# Designing a minibinder against a DksA/TraR zinc finger protein

The target was the zinc finger DksA/TraR C4-type domain-containing protein.

Target sequence: MPLDASRSEPRTHRLSAQEARQRLEHARDTRLAQLRALAGTGRTADDRFLAEQKAAVEGVLAEIDAAFARVTDGTYGRCEGCGKPVPAERLEILPYTRHCVACRTRTA

Starting binder sequence: SKEAAIREGKRKYPYVGDAFIADVLNKAEDGEVTEEEIVEMFVRENEKNERVFRRFFRENFGQ

Modelled complex:
């Protein structure tokens, strides 16, 4: 049996599906709380500042949802640019990132 | 460590955004910032964004 049957390995270079889900849930809960706080001001989204904050939060929520889908289909933690594993340390900070350090918009 | 400083900053400072966190992480991975600079970056960004957020509340609700 040469295949890696034990995908729940120690966190030396990747997050488990459970750890990924926990971090994604926390990120999502934080963003939902931000939206509730903005809605709870009793103002519409007329103000440019409010509209910008809401749009930014909604954009992150969309990325979080996409990351959940990747956990579900087993592709979470792979760089979409090169296919290599995204470092666990990077995923711990940015759990919905799609790219490793080398592929994340390095132009300089 | 730099990663620990970023993780703590993310937890401690609620007014920093994800784009900022990604930028700090990229700089740390490239060796452009020290641990102390990371802490200072989080404090400054949090104060800036908190001030903007508080100004919004003052202008829309008054004192």
């Amino acid at each position: 049996m040469p295949l890696d049957a034990s995908r729940s390995e120690p966190r030396t270079h990747r997050l488990s599906a459970q750890e990924a889900r926990q971090r994604l849930e926390h990120a999502r809960d934080t963003r939902l709380a931000q939206l509730r706080a903005l809605a709870g001001t009793g103002r519409t989204a007329d103000d440019r500042f409010l509209a910008e904050q809401k749009a930014a939060v909604e954009g992150v929520l969309a990325e979080i949802d996409a990351a959940f889908a990747r956990v579900t289909d087993g592709t979470y933690g792979r760089c979409e640019g090169c296919g290599k594993p995204v470092p666990a340390e990077r995923l711990e900070i940015l759990p919905y990132t799609r790219h490793c350090v080398a592929c994340r918009t390095r132009t300089a | 460590s730099k990663e620990a400083a970023i993780r703590e900053g993310k937890r401690k400072y609620p007014y920093v955004g994800d784009a900022f966190i990604a930028d700090v992480l990229n700089k740390a991975e490239d060796g452009e910032v020290t641990e102390e600079e990371i802490v200072e970056m989080f404090v400054r960004e949090n104060e800036k964004n908190e001030r903007v957020f508080r100004r919004f509340f003052r202008e829309n609700f008054g004192q």

All structures and binding outcomes were computational predictions, untested by experiment.

## 1. Positions 3 and 60

The binder received tyrosine in place of Glu3, which touched target Ile93, and aspartate in place of Asn60, which touched target Arg43. This design far outperformed the start in silico and became the running best. Tyr3 covered target Glu89 and Ile93, Asp60 met target Ala45, and binder Asp30 gained a salt bridge to target Arg104. The ring may have buried more surface, although neither mutation was tested alone.

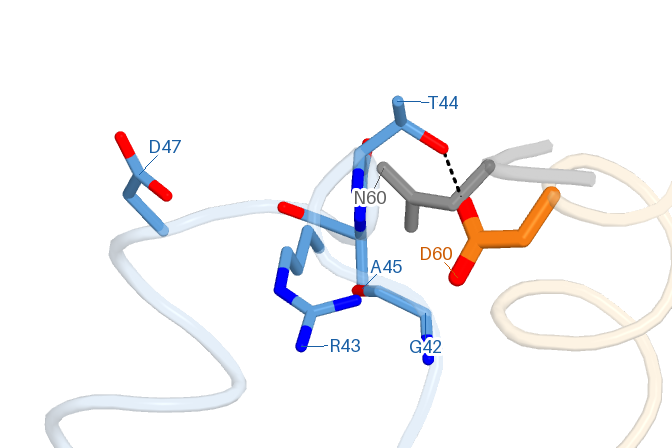
Aspartate (orange) in place of Asn60 (gray), with target Arg43, Ala45 and Asp47 (blue). These views use one predicted model apiece and draw its polar contacts as dashes; the text counts only contacts that most of the models share.

## 2. Positions 6, 21 and 56

Alanine replaced Ile6, which touched target Ile93; leucine replaced Ile21, which grazed target Ile93 and Leu94; and arginine replaced Phe56, which lay against target Asp46 and Phe49. The design ranked far worse. No reliable pose emerged, perhaps because two helices lost hydrophobic surface at once.

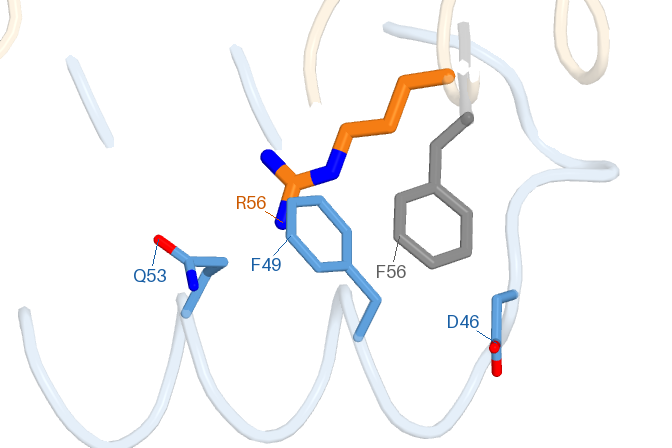
Arginine in place of Phe56, overlaid on the earlier pose beside target Asp46 and Phe49.

## 3. Positions 7 and 22

Tyrosine took the place of Arg7, salt-bridged to target Glu92, and methionine that of Ala22, beside target Leu94. The pair was expected to hurt. Tyr7 kept contact with target Ile93 and Met22 with target Leu94, but the bridge vanished, as did binder Asp30's, a plausible cost.

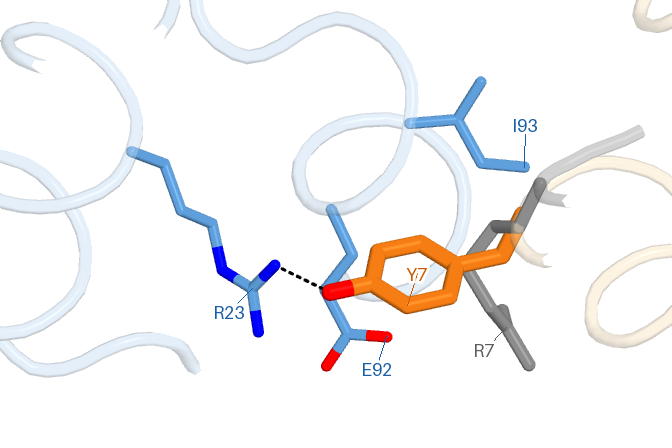
Tyrosine in place of Arg7, with target Glu92 and Ile93.

## 4. Positions 6, 18 and 52

Tyrosine replaced Asp18, which paired with target Arg31 and hydrogen-bonded to target Tyr96. Leucine also replaced Ile6, on target Ile93, and isoleucine replaced Val52, near target Phe49. Binding was predicted to be much weaker. The pose shifted and Tyr18 traded both polar bonds for packing, apparently a poor exchange.

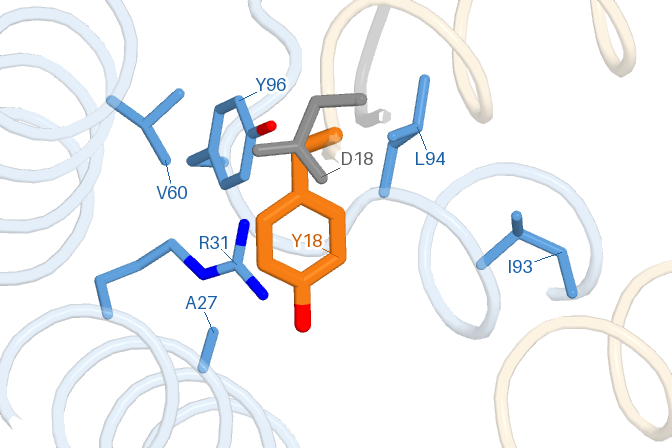
Tyrosine in place of Asp18, with target Arg31, Leu94 and Tyr96.

## 5. Positions 30 and 53

This design carried leucine in place of Asp30, the partner of target Arg104, and tryptophan in place of Phe53, which only brushed target Phe49. It ranked better and became the running best. Leu30 settled against target Val101, while Trp53 reached target Leu38 and Gln53. The added packing seemingly outweighed the lost salt bridge.

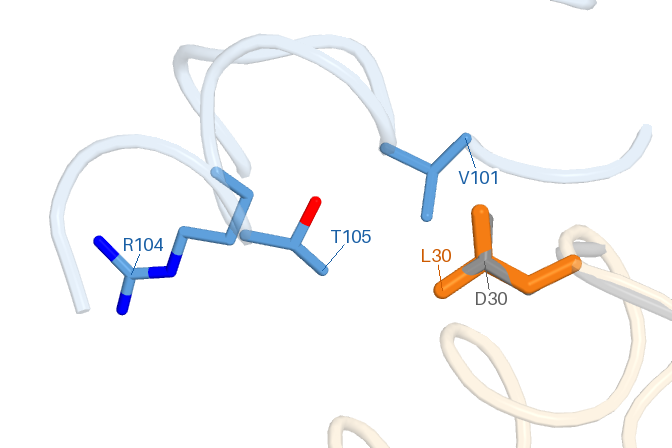
Leucine in place of Asp30, with target Val101 and Arg104.

## 6. Positions 6 and 58

Arginine replaced Ile6, on target Ile93, and leucine replaced Arg58, which had no lasting target contact. The mutations were predicted to be severely damaging. The binder could not be placed confidently, possibly because a long, charged side chain disrupted a hydrophobic contact.

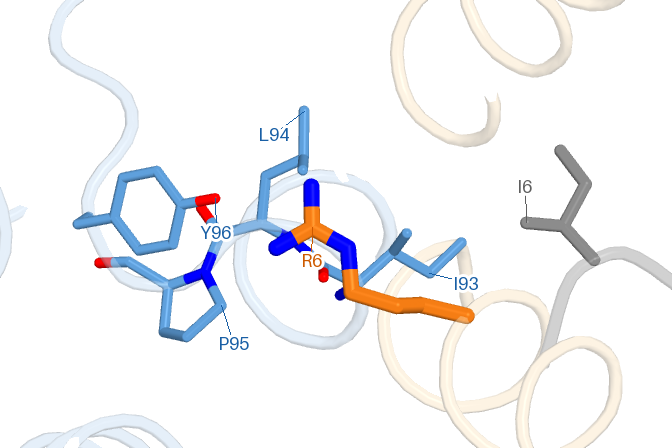
Arginine in place of Ile6, overlaid on the earlier pose beside target Ile93.

## 7. Positions 3, 6 and 56

Lysine replaced Tyr3, on target Glu89 and Ile93; valine replaced Ile6, also on Ile93; and tryptophan replaced Phe56, on target Asp47 and Phe49. The design underperformed in silico. Yet Lys3 formed a salt bridge with target Glu89, Val6 kept its contact, and Trp56 hydrogen-bonded to target Arg43 and Asp47. These contacts did not explain the decline.

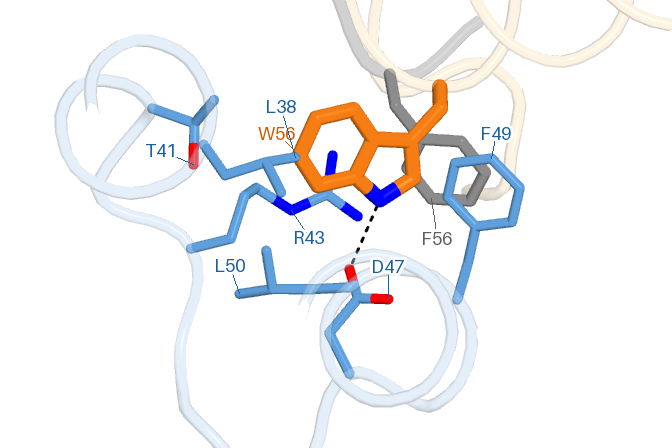
Tryptophan in place of Phe56, with target Arg43, Asp47 and Phe49.

## 8. Positions 29 and 63

Threonine stood in place of Glu29, salt-bridged to target Arg90, and asparagine in place of Gln63, which lacked a steady partner. This design ranked far worse. Thr29 touched only target Val101 and Asn63 remained free, pointing to the lost charge pair as the likely cause.

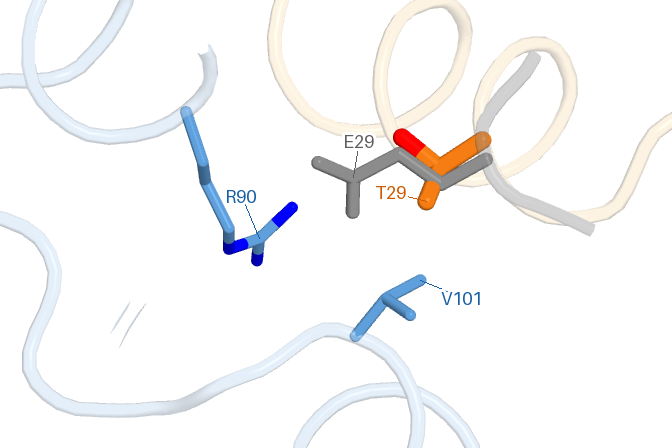
Threonine in place of Glu29, with target Arg90 and Val101.

## 9. Positions 30 and 56

Histidine replaced Leu30, on target Val101, and alanine replaced Phe56, on target Asp47 and Phe49. The design was predicted to bind much more weakly. His30 added target Thr105, but Ala56 merely grazed target Thr41 and Leu50, suggesting that a methyl group could not fill the ring's space.

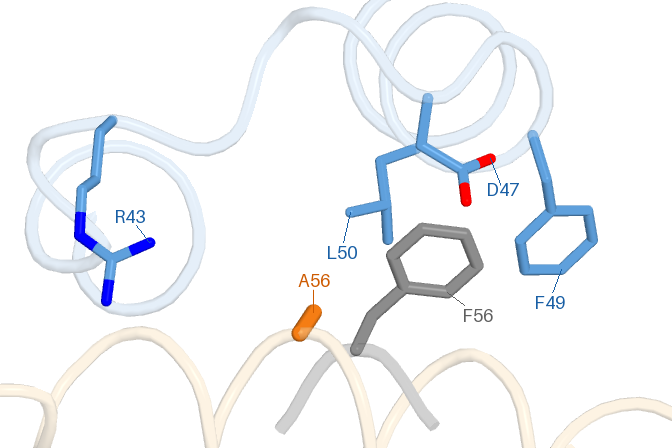
Alanine in place of Phe56, with target Asp47, Phe49 and Leu50.

## 10. Positions 30 and 56 again

At the same contacts came phenylalanine in place of Leu30 and aspartate in place of Phe56. Together they were expected to hurt greatly. Phe30 touched target Val101 and Thr105, while Asp56 sat close to target Asp47, where the like charges probably repelled. Binder Arg7 also lost its salt bridge.

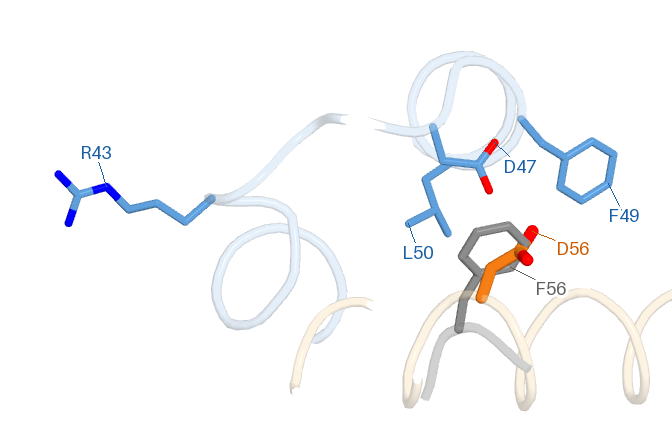
Aspartate in place of Phe56, with target Asp47 and Phe49.

## 11. Positions 26 and 52

Tyrosine replaced Asn26, hydrogen-bonded to target Arg90, and isoleucine replaced Val52, against target Phe49. In silico, the design underperformed by a wide margin. Ile52 kept its contact, whereas Tyr26 reached target Arg104 but lost the hydrogen bond. A bulky ring may have suited this basic patch poorly.

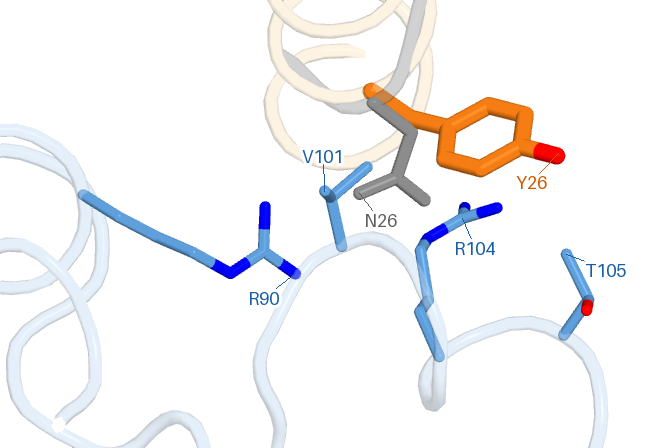
Tyrosine in place of Asn26, with target Arg90 and Arg104.

## 12. Positions 18 and 25

Glutamate replaced Asp18, the partner of target Arg31 and Tyr96, and histidine replaced Leu25, nestled among target Arg90, Ile93 and Leu94. The design ranked far worse and yielded no dependable pose. Either a polar ring on the hydrophobic patch or an overlong acid could have been responsible.

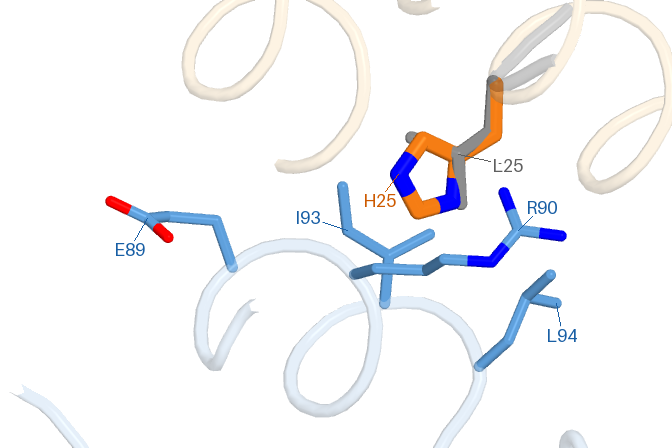
Histidine in place of Leu25, overlaid on the earlier pose beside target Arg90, Ile93 and Leu94.

## 13. Positions 29 and 53

Glutamine took the place of Glu29, paired with target Arg90, and alanine that of Trp53, on target Leu38 and Gln53. The combination was predicted to be highly damaging. Gln29 reduced the salt bridge to a hydrogen bond, Ala53 lost contact, and the pose moved. Both losses plausibly contributed.

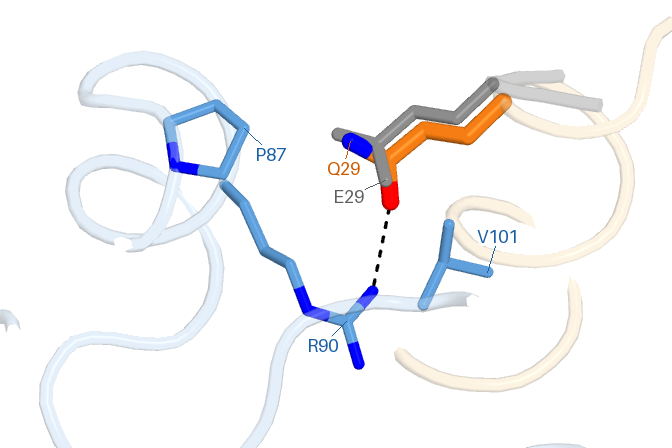
Glutamine in place of Glu29, with target Arg90 and Val101.

## 14. Positions 26, 52 and 56

Aspartate replaced Asn26, hydrogen-bonded to target Arg90; alanine replaced Val52, on target Phe49; and histidine replaced Phe56, on target Asp47 and Phe49. Predicted to bind more tightly, this design became the running best. Asp26 formed salt bridges with target Arg90 and Arg104. His56 hydrogen-bonded to target Asp47 while staying against Phe49, which Ala52 scarcely reached. Better charge and polar matching probably helped, but no mutation could be credited individually.

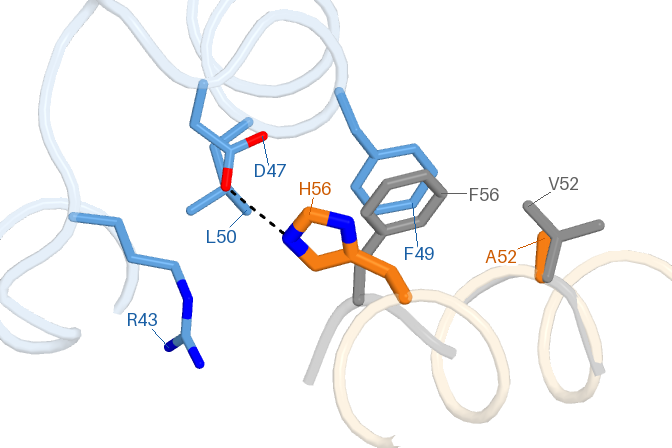
Histidine in place of Phe56 and alanine in place of Val52, with the old binder overlaid on the new pose beside target Asp47 and Phe49.

## 15. Positions 10, 18 and 23

Methionine replaced Lys10, hydrogen-bonded to the backbone of target Ile93. Glycine replaced Asp18 and proline replaced Asp23, the respective partners of target Arg31 and Arg104. The design ranked worse. Met10 rested on target Ile93, but the hydrogen bond and both salt bridges disappeared. Glycine and proline may also have destabilized the second helix.

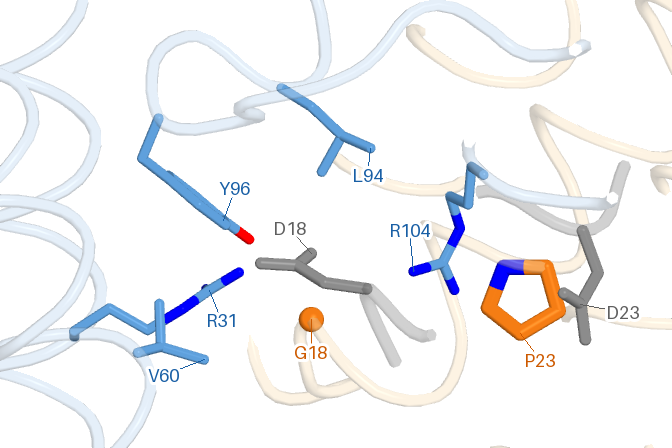
Glycine in place of Asp18 and proline in place of Asp23, with target Arg31, Tyr96 and Arg104.

## 16. Positions 30 and 53 again

Histidine replaced Leu30, on target Val101, and threonine replaced Trp53, which now spanned target Leu38, Phe49, Leu50 and Gln53. Much weaker binding was predicted. His30 touched target Val101 and Thr105, but Thr53 only skimmed target Phe49, probably leaving that largely hydrophobic surface uncovered.

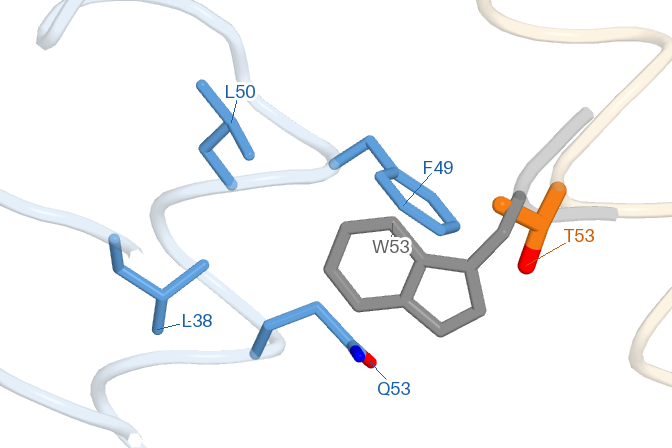
Threonine in place of Trp53, with target Leu38, Phe49, Leu50 and Gln53.

## 17. Positions 7, 29 and 60

The design had serine in place of Arg7, valine in place of Glu29 and glutamate in place of Asp60, residues paired with target Glu92, Arg90 and Arg43, respectively. It heavily underperformed the running best in silico. All three salt bridges were lost, the likeliest explanation; even Glu60, still acidic, hardly reached its partner.

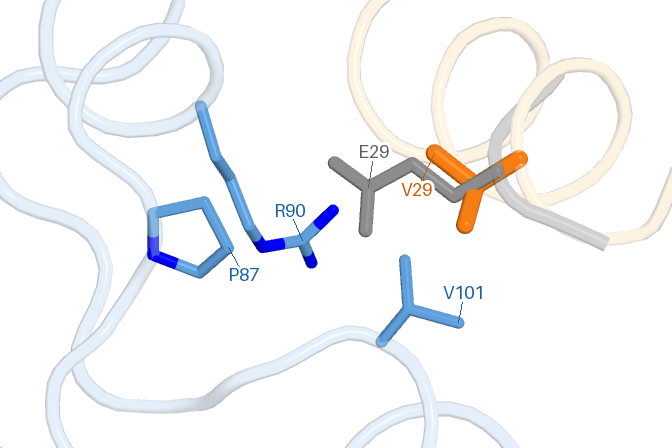
Valine in place of Glu29, with target Arg90 and Val101.

## 18. Positions 26 and 60

Glutamate replaced Asp26, which bridged target Arg90 and Arg104, and tryptophan replaced Asp60, paired with target Arg43. These mutations were expected to hurt. Glu26 kept the bridge to Arg104 but not Arg90, and Trp60 found no steady partner, suggesting that short acids fitted these sites better.

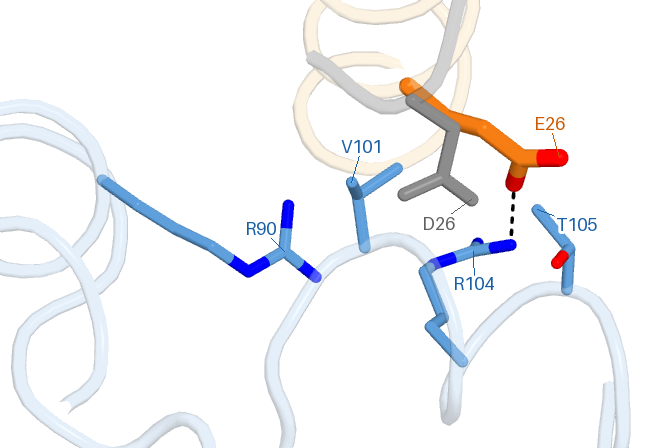
Glutamate in place of Asp26, with target Arg90 and Arg104.

## What the predictions favored

Design 14 was the overall best, combining its mutations with those of designs 1 and 5. It ranked far better than the start and had a confidently predicted interface.

Final sequence: SKYAAIREGKRKYPYVGDAFIADVLDKAELGEVTEEEIVEMFVRENEKNERAWRRHFREDFGQ

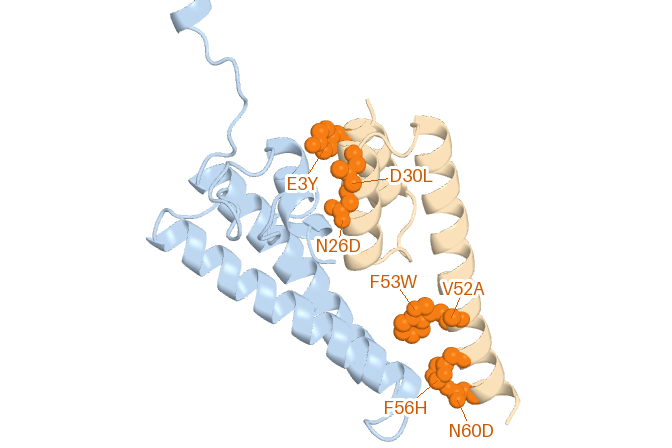
The final complex, with the target pale blue, the binder pale orange and the mutated side chains as orange spheres.

Because mutations always came in groups, single-position preferences remained inferences. The predictions favored aliphatic binder residues at 6, 21 and 25 over target Ile93 and Leu94, and leucine at 30 against target Val101. Around these, they favored binder acids facing target arginines: Asp18 for Arg31, Asp23 and Asp26 for Arg104, Asp26 and Glu29 for Arg90, and Asp60 for Arg43. On the binder's first helix, Tyr3, Arg7 and Lys10 met target Glu89, Glu92 and the Ile93 backbone. The third helix fared best with a large aromatic at 53 and, at 56, a modest ring able to meet target Asp47 and Phe49.

Designs ranked worse when they neutralized or lengthened those acids, put polar side chains at binder positions 6 or 25, stripped the rings from 53 or 56, or set an acid at 56 beside target Asp47.